Interviewer: How does a small protein hold on to a surface where greasy leucines lie among charged arginines and polar glutamines? That is the problem at this site, a helix and its adjoining loop on the flagellar protein FliJ from Micrococcales.

The target sequence is: MSRLFPLAGLLRLRKLQQDQAALDLAEANARVATIEARHGRARTALGSLGNSPQTIAALNAMAAARSSSRSMLAELEAVGRNHQESLDSAQTTYNAARAESVALEKLHERHAAALLAQDLHAEQTVLDEIAGARWHRSHPGTNNTATNSTGTNNTATMNEEETP

The starting minibinder, 67 residues long, is: SEEEVIRKAERLFRLLEAPSGSGDSEERRRLLREAEEAYRELERAIAGYTPEEIERFIREADRRVRQ

This is the structural model for those sequences.
Amino acid sequence: MSRLFPLAGLLRLRKLQQDQAALDLAEANARVATIEARHGRARTALGSLGNSPQTIAALNAMAAARSSSRSMLAELEAVGRNHQESLDSAQTTYNAARAESVALEKLHERHAAALLAQDLHAEQTVLDEIAGARWHRSHPGTNNTATNSTGTNNTATMNEEETP
Amino acid sequence: SEEEVIRKAERLFRLLEAPSGSGDSEERRRLLREAEEAYRELERAIAGYTPEEIERFIREADRRVRQ
Repeated sequence: MSRLFPLAGLLRLRKLQQDQAALDLAEANARVATIEARHGRARTALGSLGNSPQTIAALNAMAAARSSSRSMLAELEAVGRNHQESLDSAQTTYNAARAESVALEKLHERHAAALLAQDLHAEQTVLDEIAGARWHRSHPGTNNTATNSTGTNNTATMNEEETP
Repeated sequence: SEEEVIRKAERLFRLLEAPSGSGDSEERRRLLREAEEAYRELERAIAGYTPEEIERFIREADRRVRQ
């Protein structure tokens, strides 16, 4: 009995797709982590700005620095939201790809088990034919070996025939 | 036709055995999209054939990919 090769090909394809989705997910996680680190550094920098300017020039410089830092934080927060959306999408894609691969592997296992059961049944039939041929060989002078017993032989009653 | 089924299977096998040496993630995603399309085309093309015929076509396609 031949195997279902298209199913094996599909399993291989789904595994490759899952592997690519895993790489995409790892990259999306890295982008989120990078933006979170940049946001943390920007927030720390804003919190470290002085709060007692001694001159009008120092006051103006502090105001400009605070304004620049708040603009950077707003930008990082917007980029962070976009990266989070991409991460959520990559997670959904990976979960779907993994579920598909698991389902297909189970289907492939069931088909492989069915083929094995058929092979074992066919092997039992051959073993039954061998047992019959051996019986004929043990009766010298009645040489009719079971050379005709290949192929279409029915052995469903083997155990009922061979009581010692 | 038999020849078209064999060519579609051959295309799928070559796509699946393409070296993973391409380091570009976009190229890998493109190749996987092509492989999905090739599989769907093969699936449609074999719909009217018996399992024995399909096995014969697959063996021939495998032979062509190997040499």

Designer: It has to cover nonpolar side chains while leaving polar ones with partners or water. Every structure and outcome here comes from computation, not from measurement. Each design is made from the running best and compared with it.

Interviewer: What does L32V do? L32, on the binder's second helix, lies against the target's L16, Q17 and Q20.

Designer: It brings a large predicted loss, so the start remains the running best. The binder can no longer be placed on the target with confidence. Valine is shorter than leucine and branches next to the backbone, so it probably fails to reach across this patch and may also suit the helix less well.

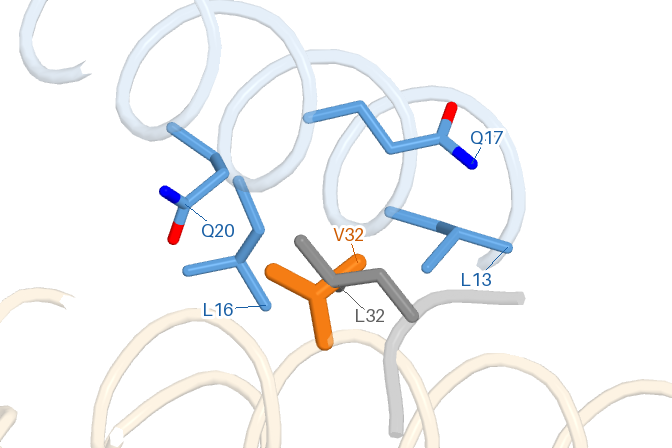
Binder mutation L32V, with the old side chain in gray, the new one in orange, and target L13, L16, Q17 and Q20 in blue. In every panel, a dashed line is a polar contact in that particular model; the text goes by what most predictions agree on, which may be fewer bonds.

Interviewer: And S25R/L32H? That changes the same leucine along with binder S25, which hydrogen bonds to target Q20.

Designer: This design is expected to be a far weaker binder and is dropped. There is no reliable arrangement to read contacts from. Polar histidine may be a poor substitute for leucine's packing, which would fit the valine result, but the arginine could contribute too.

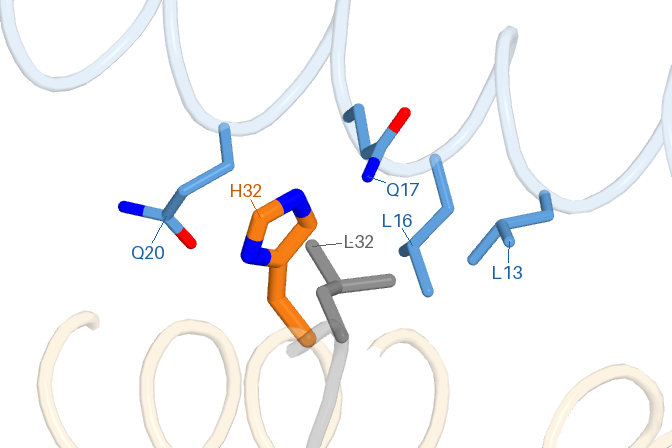
Binder mutation L32H beside target L13, L16, Q17 and Q20.

Interviewer: S20E/E55D alters the binder's first and third helices, at positions with no consistent hold on the target. How does it fare?

Designer: It gives a predicted gain and becomes the running best. Neither new residue makes a lasting target contact in this design, so the contacts don't explain the result, and neither mutation can take the credit alone.

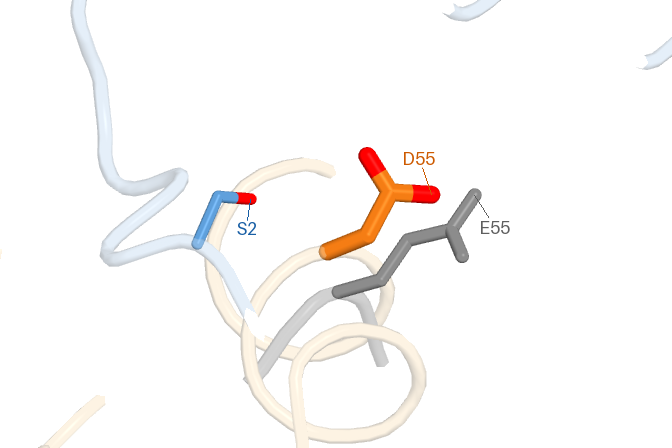
Binder mutation E55D with target S2.

Interviewer: What about P19T? The binder's P19, in the first helix, has no regular partner on the target.

Designer: The design is expected to be a stronger binder, and T19 is carried forward. The threonine rests against target L16. Binder E20 now meets that leucine too, while binder R28 packs against target Q20 and binder S25 regains its hydrogen bond there. Proline constrains the backbone and has no amide hydrogen, so removing it may let this whole region settle.

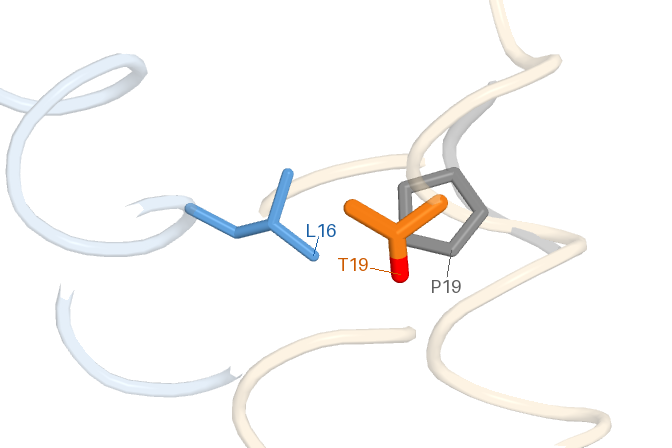
Binder mutation P19T with target L16.

Interviewer: Take L16M/A35G. The binder's L16 sits against target R12, L13 and L16, and its A35 just grazes target L13.

Designer: The prediction is essentially unchanged, and neither mutation is kept. Methionine meets the same target residues, and glycine remains at the fringe of target L13. A flexible nonpolar chain seems able to stand in for leucine here, although the pair could conceal offsetting effects.

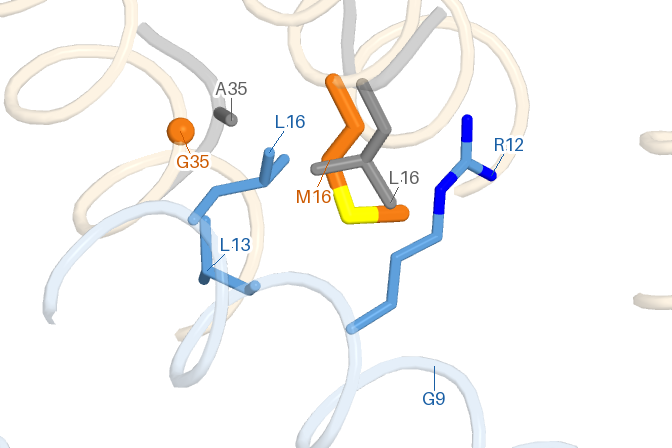
Binder mutations L16M/A35G among target G9, R12, L13 and L16.

Interviewer: What happens with T19V, given that the binder's threonine leans on target L16?

Designer: Predicted binding stays about level, so T19 remains. Valine covers the same leucine, and elsewhere binder P51 picks up a contact with target R3. Valine resembles threonine in shape but has no hydroxyl, which suggests that the earlier gain comes from packing or from losing proline.

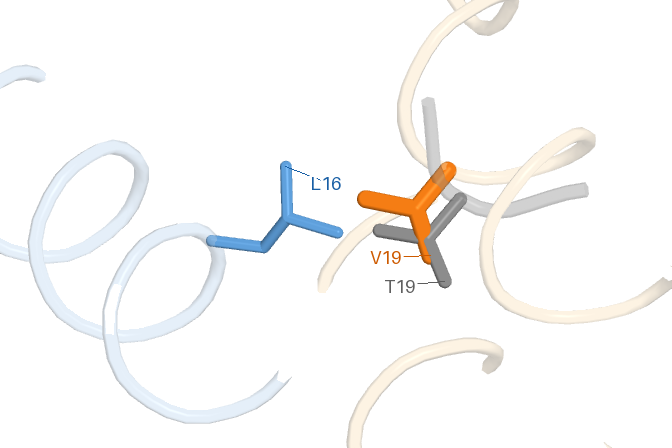
Binder mutation T19V with target L16.

Interviewer: And A35V, at the second-helix alanine that brushes target L13?

Designer: The predicted loss is large, and alanine stays. No dependable binding geometry emerges. Since glycine is tolerated there, at least alongside L16M, the likely problem is bulk: a branched side chain may crowd target L13 or the binder's own helices. A light contact need not mean there is room to spare.

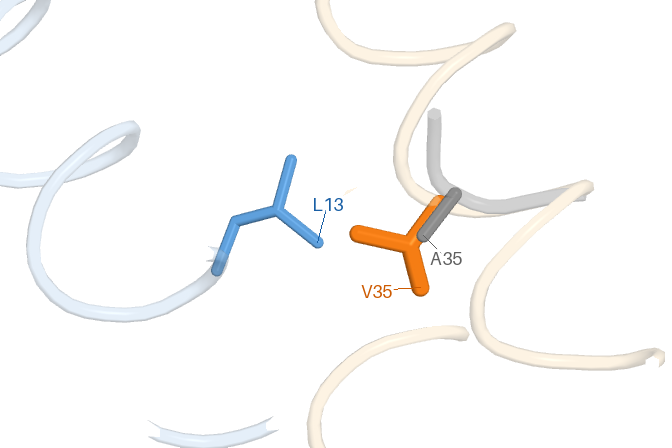
Binder mutation A35V with target L13.

Interviewer: How does E20M/Y39V compare? Binder E20 now forms a salt bridge with target R12 and touches target L16, while binder Y39 lies over target P6, L10 and L13.

Designer: It is expected to be a much weaker binder, so the running best holds. Its position on the target becomes uncertain. Methionine cannot form the salt bridge, and valine cannot span the nonpolar surface that an aromatic ring covers. Either could matter, and this design does not separate them.

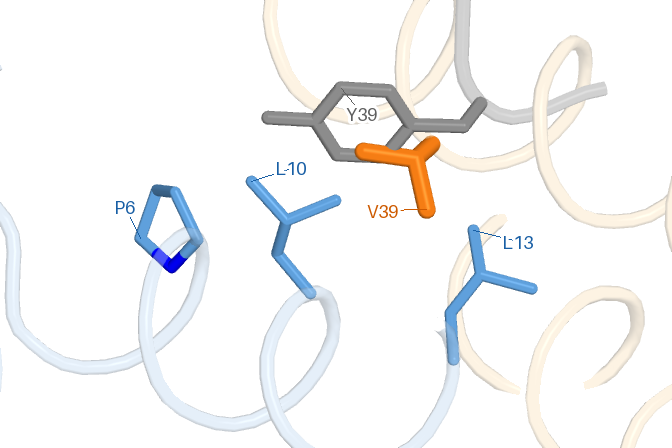
Binder mutation Y39V beside target P6, L10 and L13.

Interviewer: F13, on the binder's first helix, contacts F5 in the target's loop. What comes of F13I?

Designer: There is no appreciable predicted change, and F13 is retained. Isoleucine gives up the contact with target F5 and only skims target R12. That suggests the pairing of the aromatic rings contributes little.

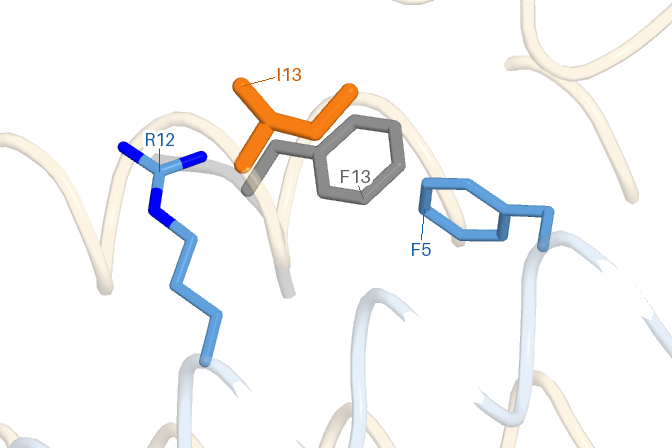
Binder mutation F13I with target F5 and R12.

Interviewer: And F13M, replacing the same ring next to target F5?

Designer: It comes out about even in the predictions and is not adopted. Methionine does keep the contact with target F5. With similar outcomes whether that contact stays or goes, this binder position appears tolerant, at least of these nonpolar side chains.

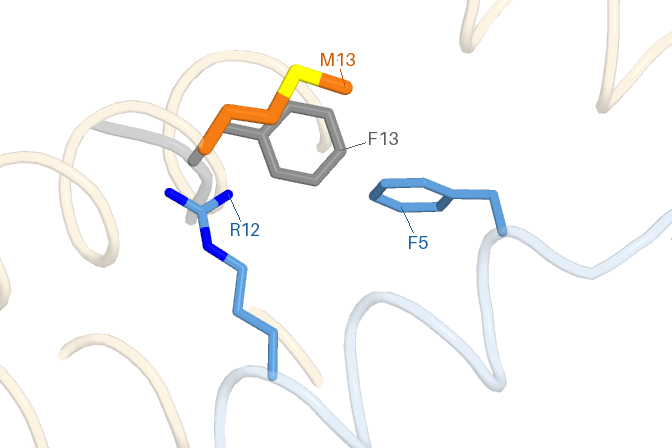
Binder mutation F13M with target F5 and R12.

Interviewer: Binder I58 also touches target F5, from the third helix. What does I58V do?

Designer: Expected binding hardly moves, leaving the running best as it is. Valine still reaches target F5, so isoleucine's extra carbon apparently adds little.

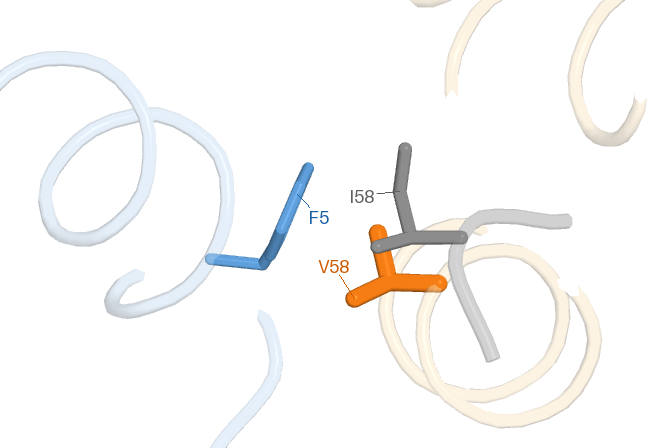
Binder mutation I58V with target F5.

Interviewer: What about E17W? The binder's E17 has only a glancing contact with target R12.

Designer: Neither a gain nor a loss is predicted, and E17 stays. Tryptophan is just as marginal against target R12. An aromatic ring can stack on arginine, but this position probably doesn't present it at a useful distance or angle.

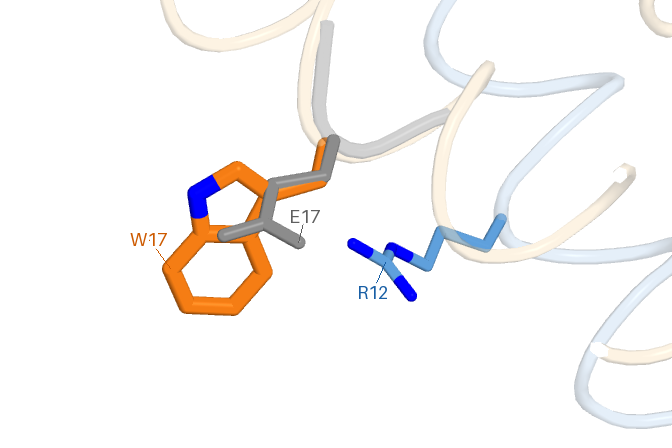
Binder mutation E17W with target R12.

Interviewer: And E52L, at a third-helix glutamate that makes no persistent contact with the target?

Designer: The result is a predicted tie, so the mutation is left behind. Leucine finds no regular partner either. Added nonpolar surface presumably offers little unless the target covers it.

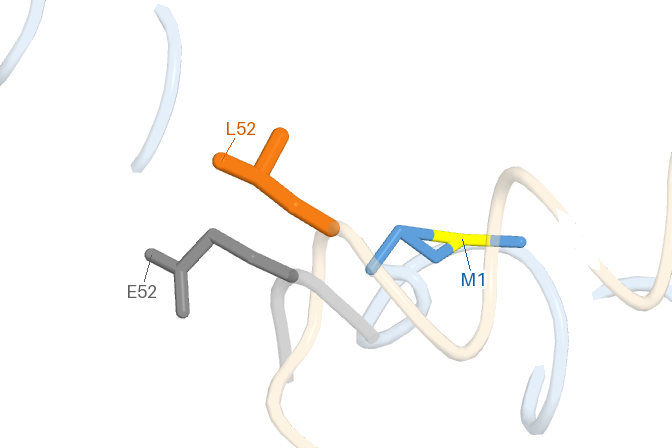
Binder mutation E52L with target M1.

Interviewer: Consider L12Y/P51L. Binder L12 has no settled target contact, and binder P51 rests against target S2.

Designer: That design is expected to be a weaker binder and is set aside. The tyrosine hydrogen bonds to the backbone of target G9 and packs against target L13, which binder E36 now touches too, but binder L51 loses hold of the target. The proline may help shape the third helix, or the tyrosine may strain the fit. Either way, new contacts do not guarantee a predicted gain.

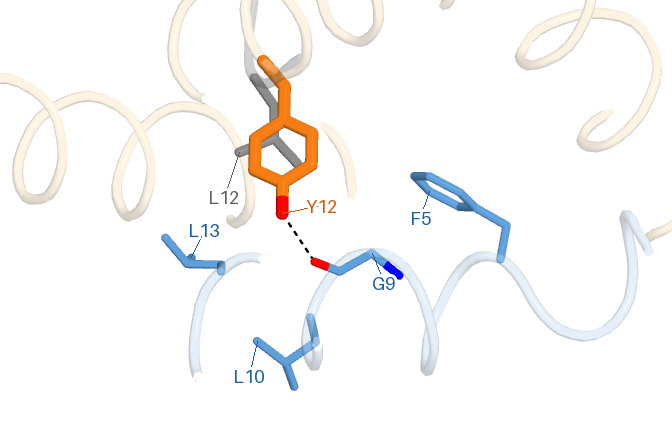
Binder mutation L12Y among target F5, G9, L10 and L13.

Interviewer: What does L12E do by itself, at that same unengaged binder leucine?

Designer: Modelled binding is much the same, and L12 is kept. Glutamate makes only faint contact with target G9 and L13. So leucine itself seems dispensable, though that doesn't tell us whether tyrosine or P51L causes the preceding loss.

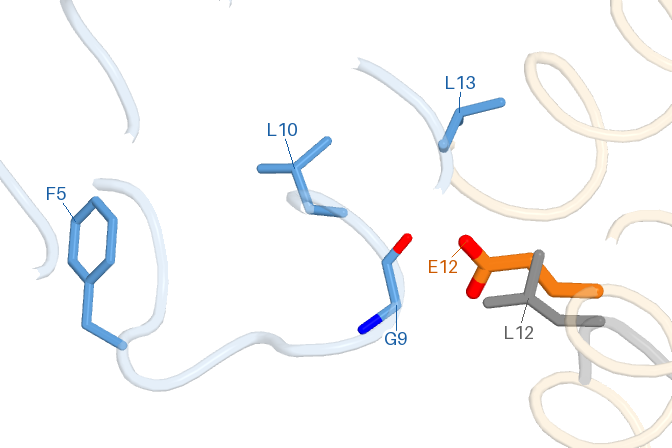
Binder mutation L12E among target F5, G9, L10 and L13.

Interviewer: How about E20D? The binder's glutamate pairs with target R12 and lies along target L16.

Designer: It is expected to bind about as well, so E20 stays. The shorter aspartate preserves the salt bridge but no longer packs against target L16. That packing looks optional, and either acid can partner the arginine.

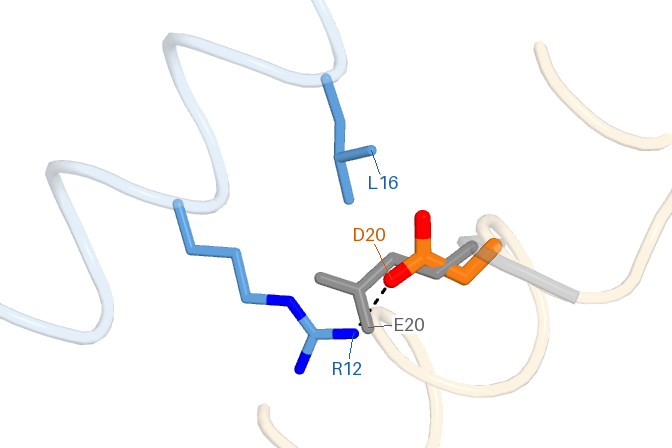
Binder mutation E20D with target R12 and L16.

Interviewer: What follows from I58Y, at the binder isoleucine that sits against target F5?

Designer: A predicted gain makes this the running best. Tyrosine packs against target L4 instead, binder D55 gains a hydrogen bond to target S2, and binder F13 loses its contact with target F5. Where the smaller valine changes little, the longer aromatic side chain seems to support a different fit against the target's loop.

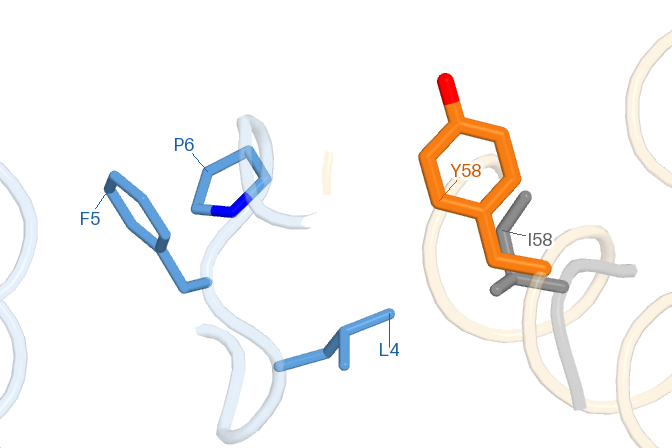
Binder mutation I58Y beside target L4, F5 and P6.

Interviewer: And E17S, where the binder's glutamate still only brushes target R12?

Designer: The prediction shows no real difference, and the mutation is not carried forward. Serine makes a hydrogen bond to target R12, but an exposed bond may do little more than replace one with water. Glutamate, tryptophan and serine all fare similarly here.

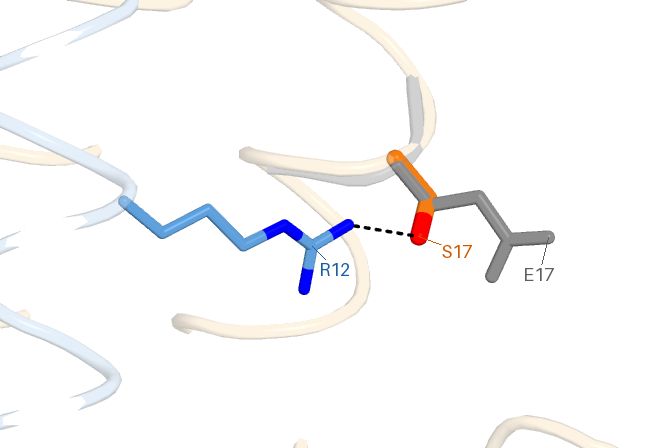
Binder mutation E17S with target R12.

Interviewer: Which design is best overall?

Designer: The one carrying P19T/S20E/E55D/I58Y. It is expected to be a far stronger binder than the start, and its interface is predicted with confidence.

Its sequence is: SEEEVIRKAERLFRLLEATEGSGDSEERRRLLREAEEAYRELERAIAGYTPEEIDRFYREADRRVRQ

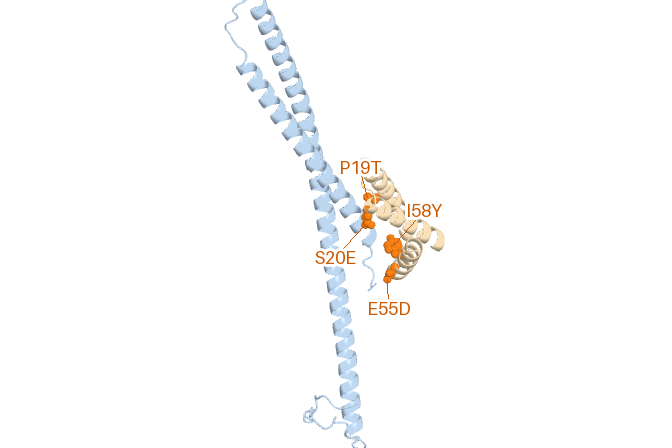
The whole final complex, with the target in pale blue, the binder in pale orange, and the side chains that differ from the start as orange spheres.

Interviewer: So what does this target want from a binder?

Designer: Along the target's helix, the predictions favor nonpolar packing bordered by polar partners. Binder L32 lies against target L16, Q17 and Q20, binder L16 covers target R12, L13 and L16, and binder Y39 meets target L10. Threonine or valine at binder position 19 adds contact with target L16, and an acid at position 20 pairs with target R12.

Around that core, binder S25 and R28 hydrogen bond to target Q20, binder R29 pairs with target D24, and binder E36 engages target R14 and Q17, though no design isolates their contributions. At the target's loop, the predictions favor tyrosine at binder position 58 against target L4, with binder D55 bonding to target S2.

They argue against proline at binder position 19, valine in place of leucine at 32, and added bulk such as valine at 35. S25R/L32H, E20M/Y39V and L12Y/P51L are also disfavored, with the evidence applying to each pair as a whole. Binder positions 13, 17 and 52 accept the replacements tried with little predicted effect, so they offer the most freedom while the central packing is preserved.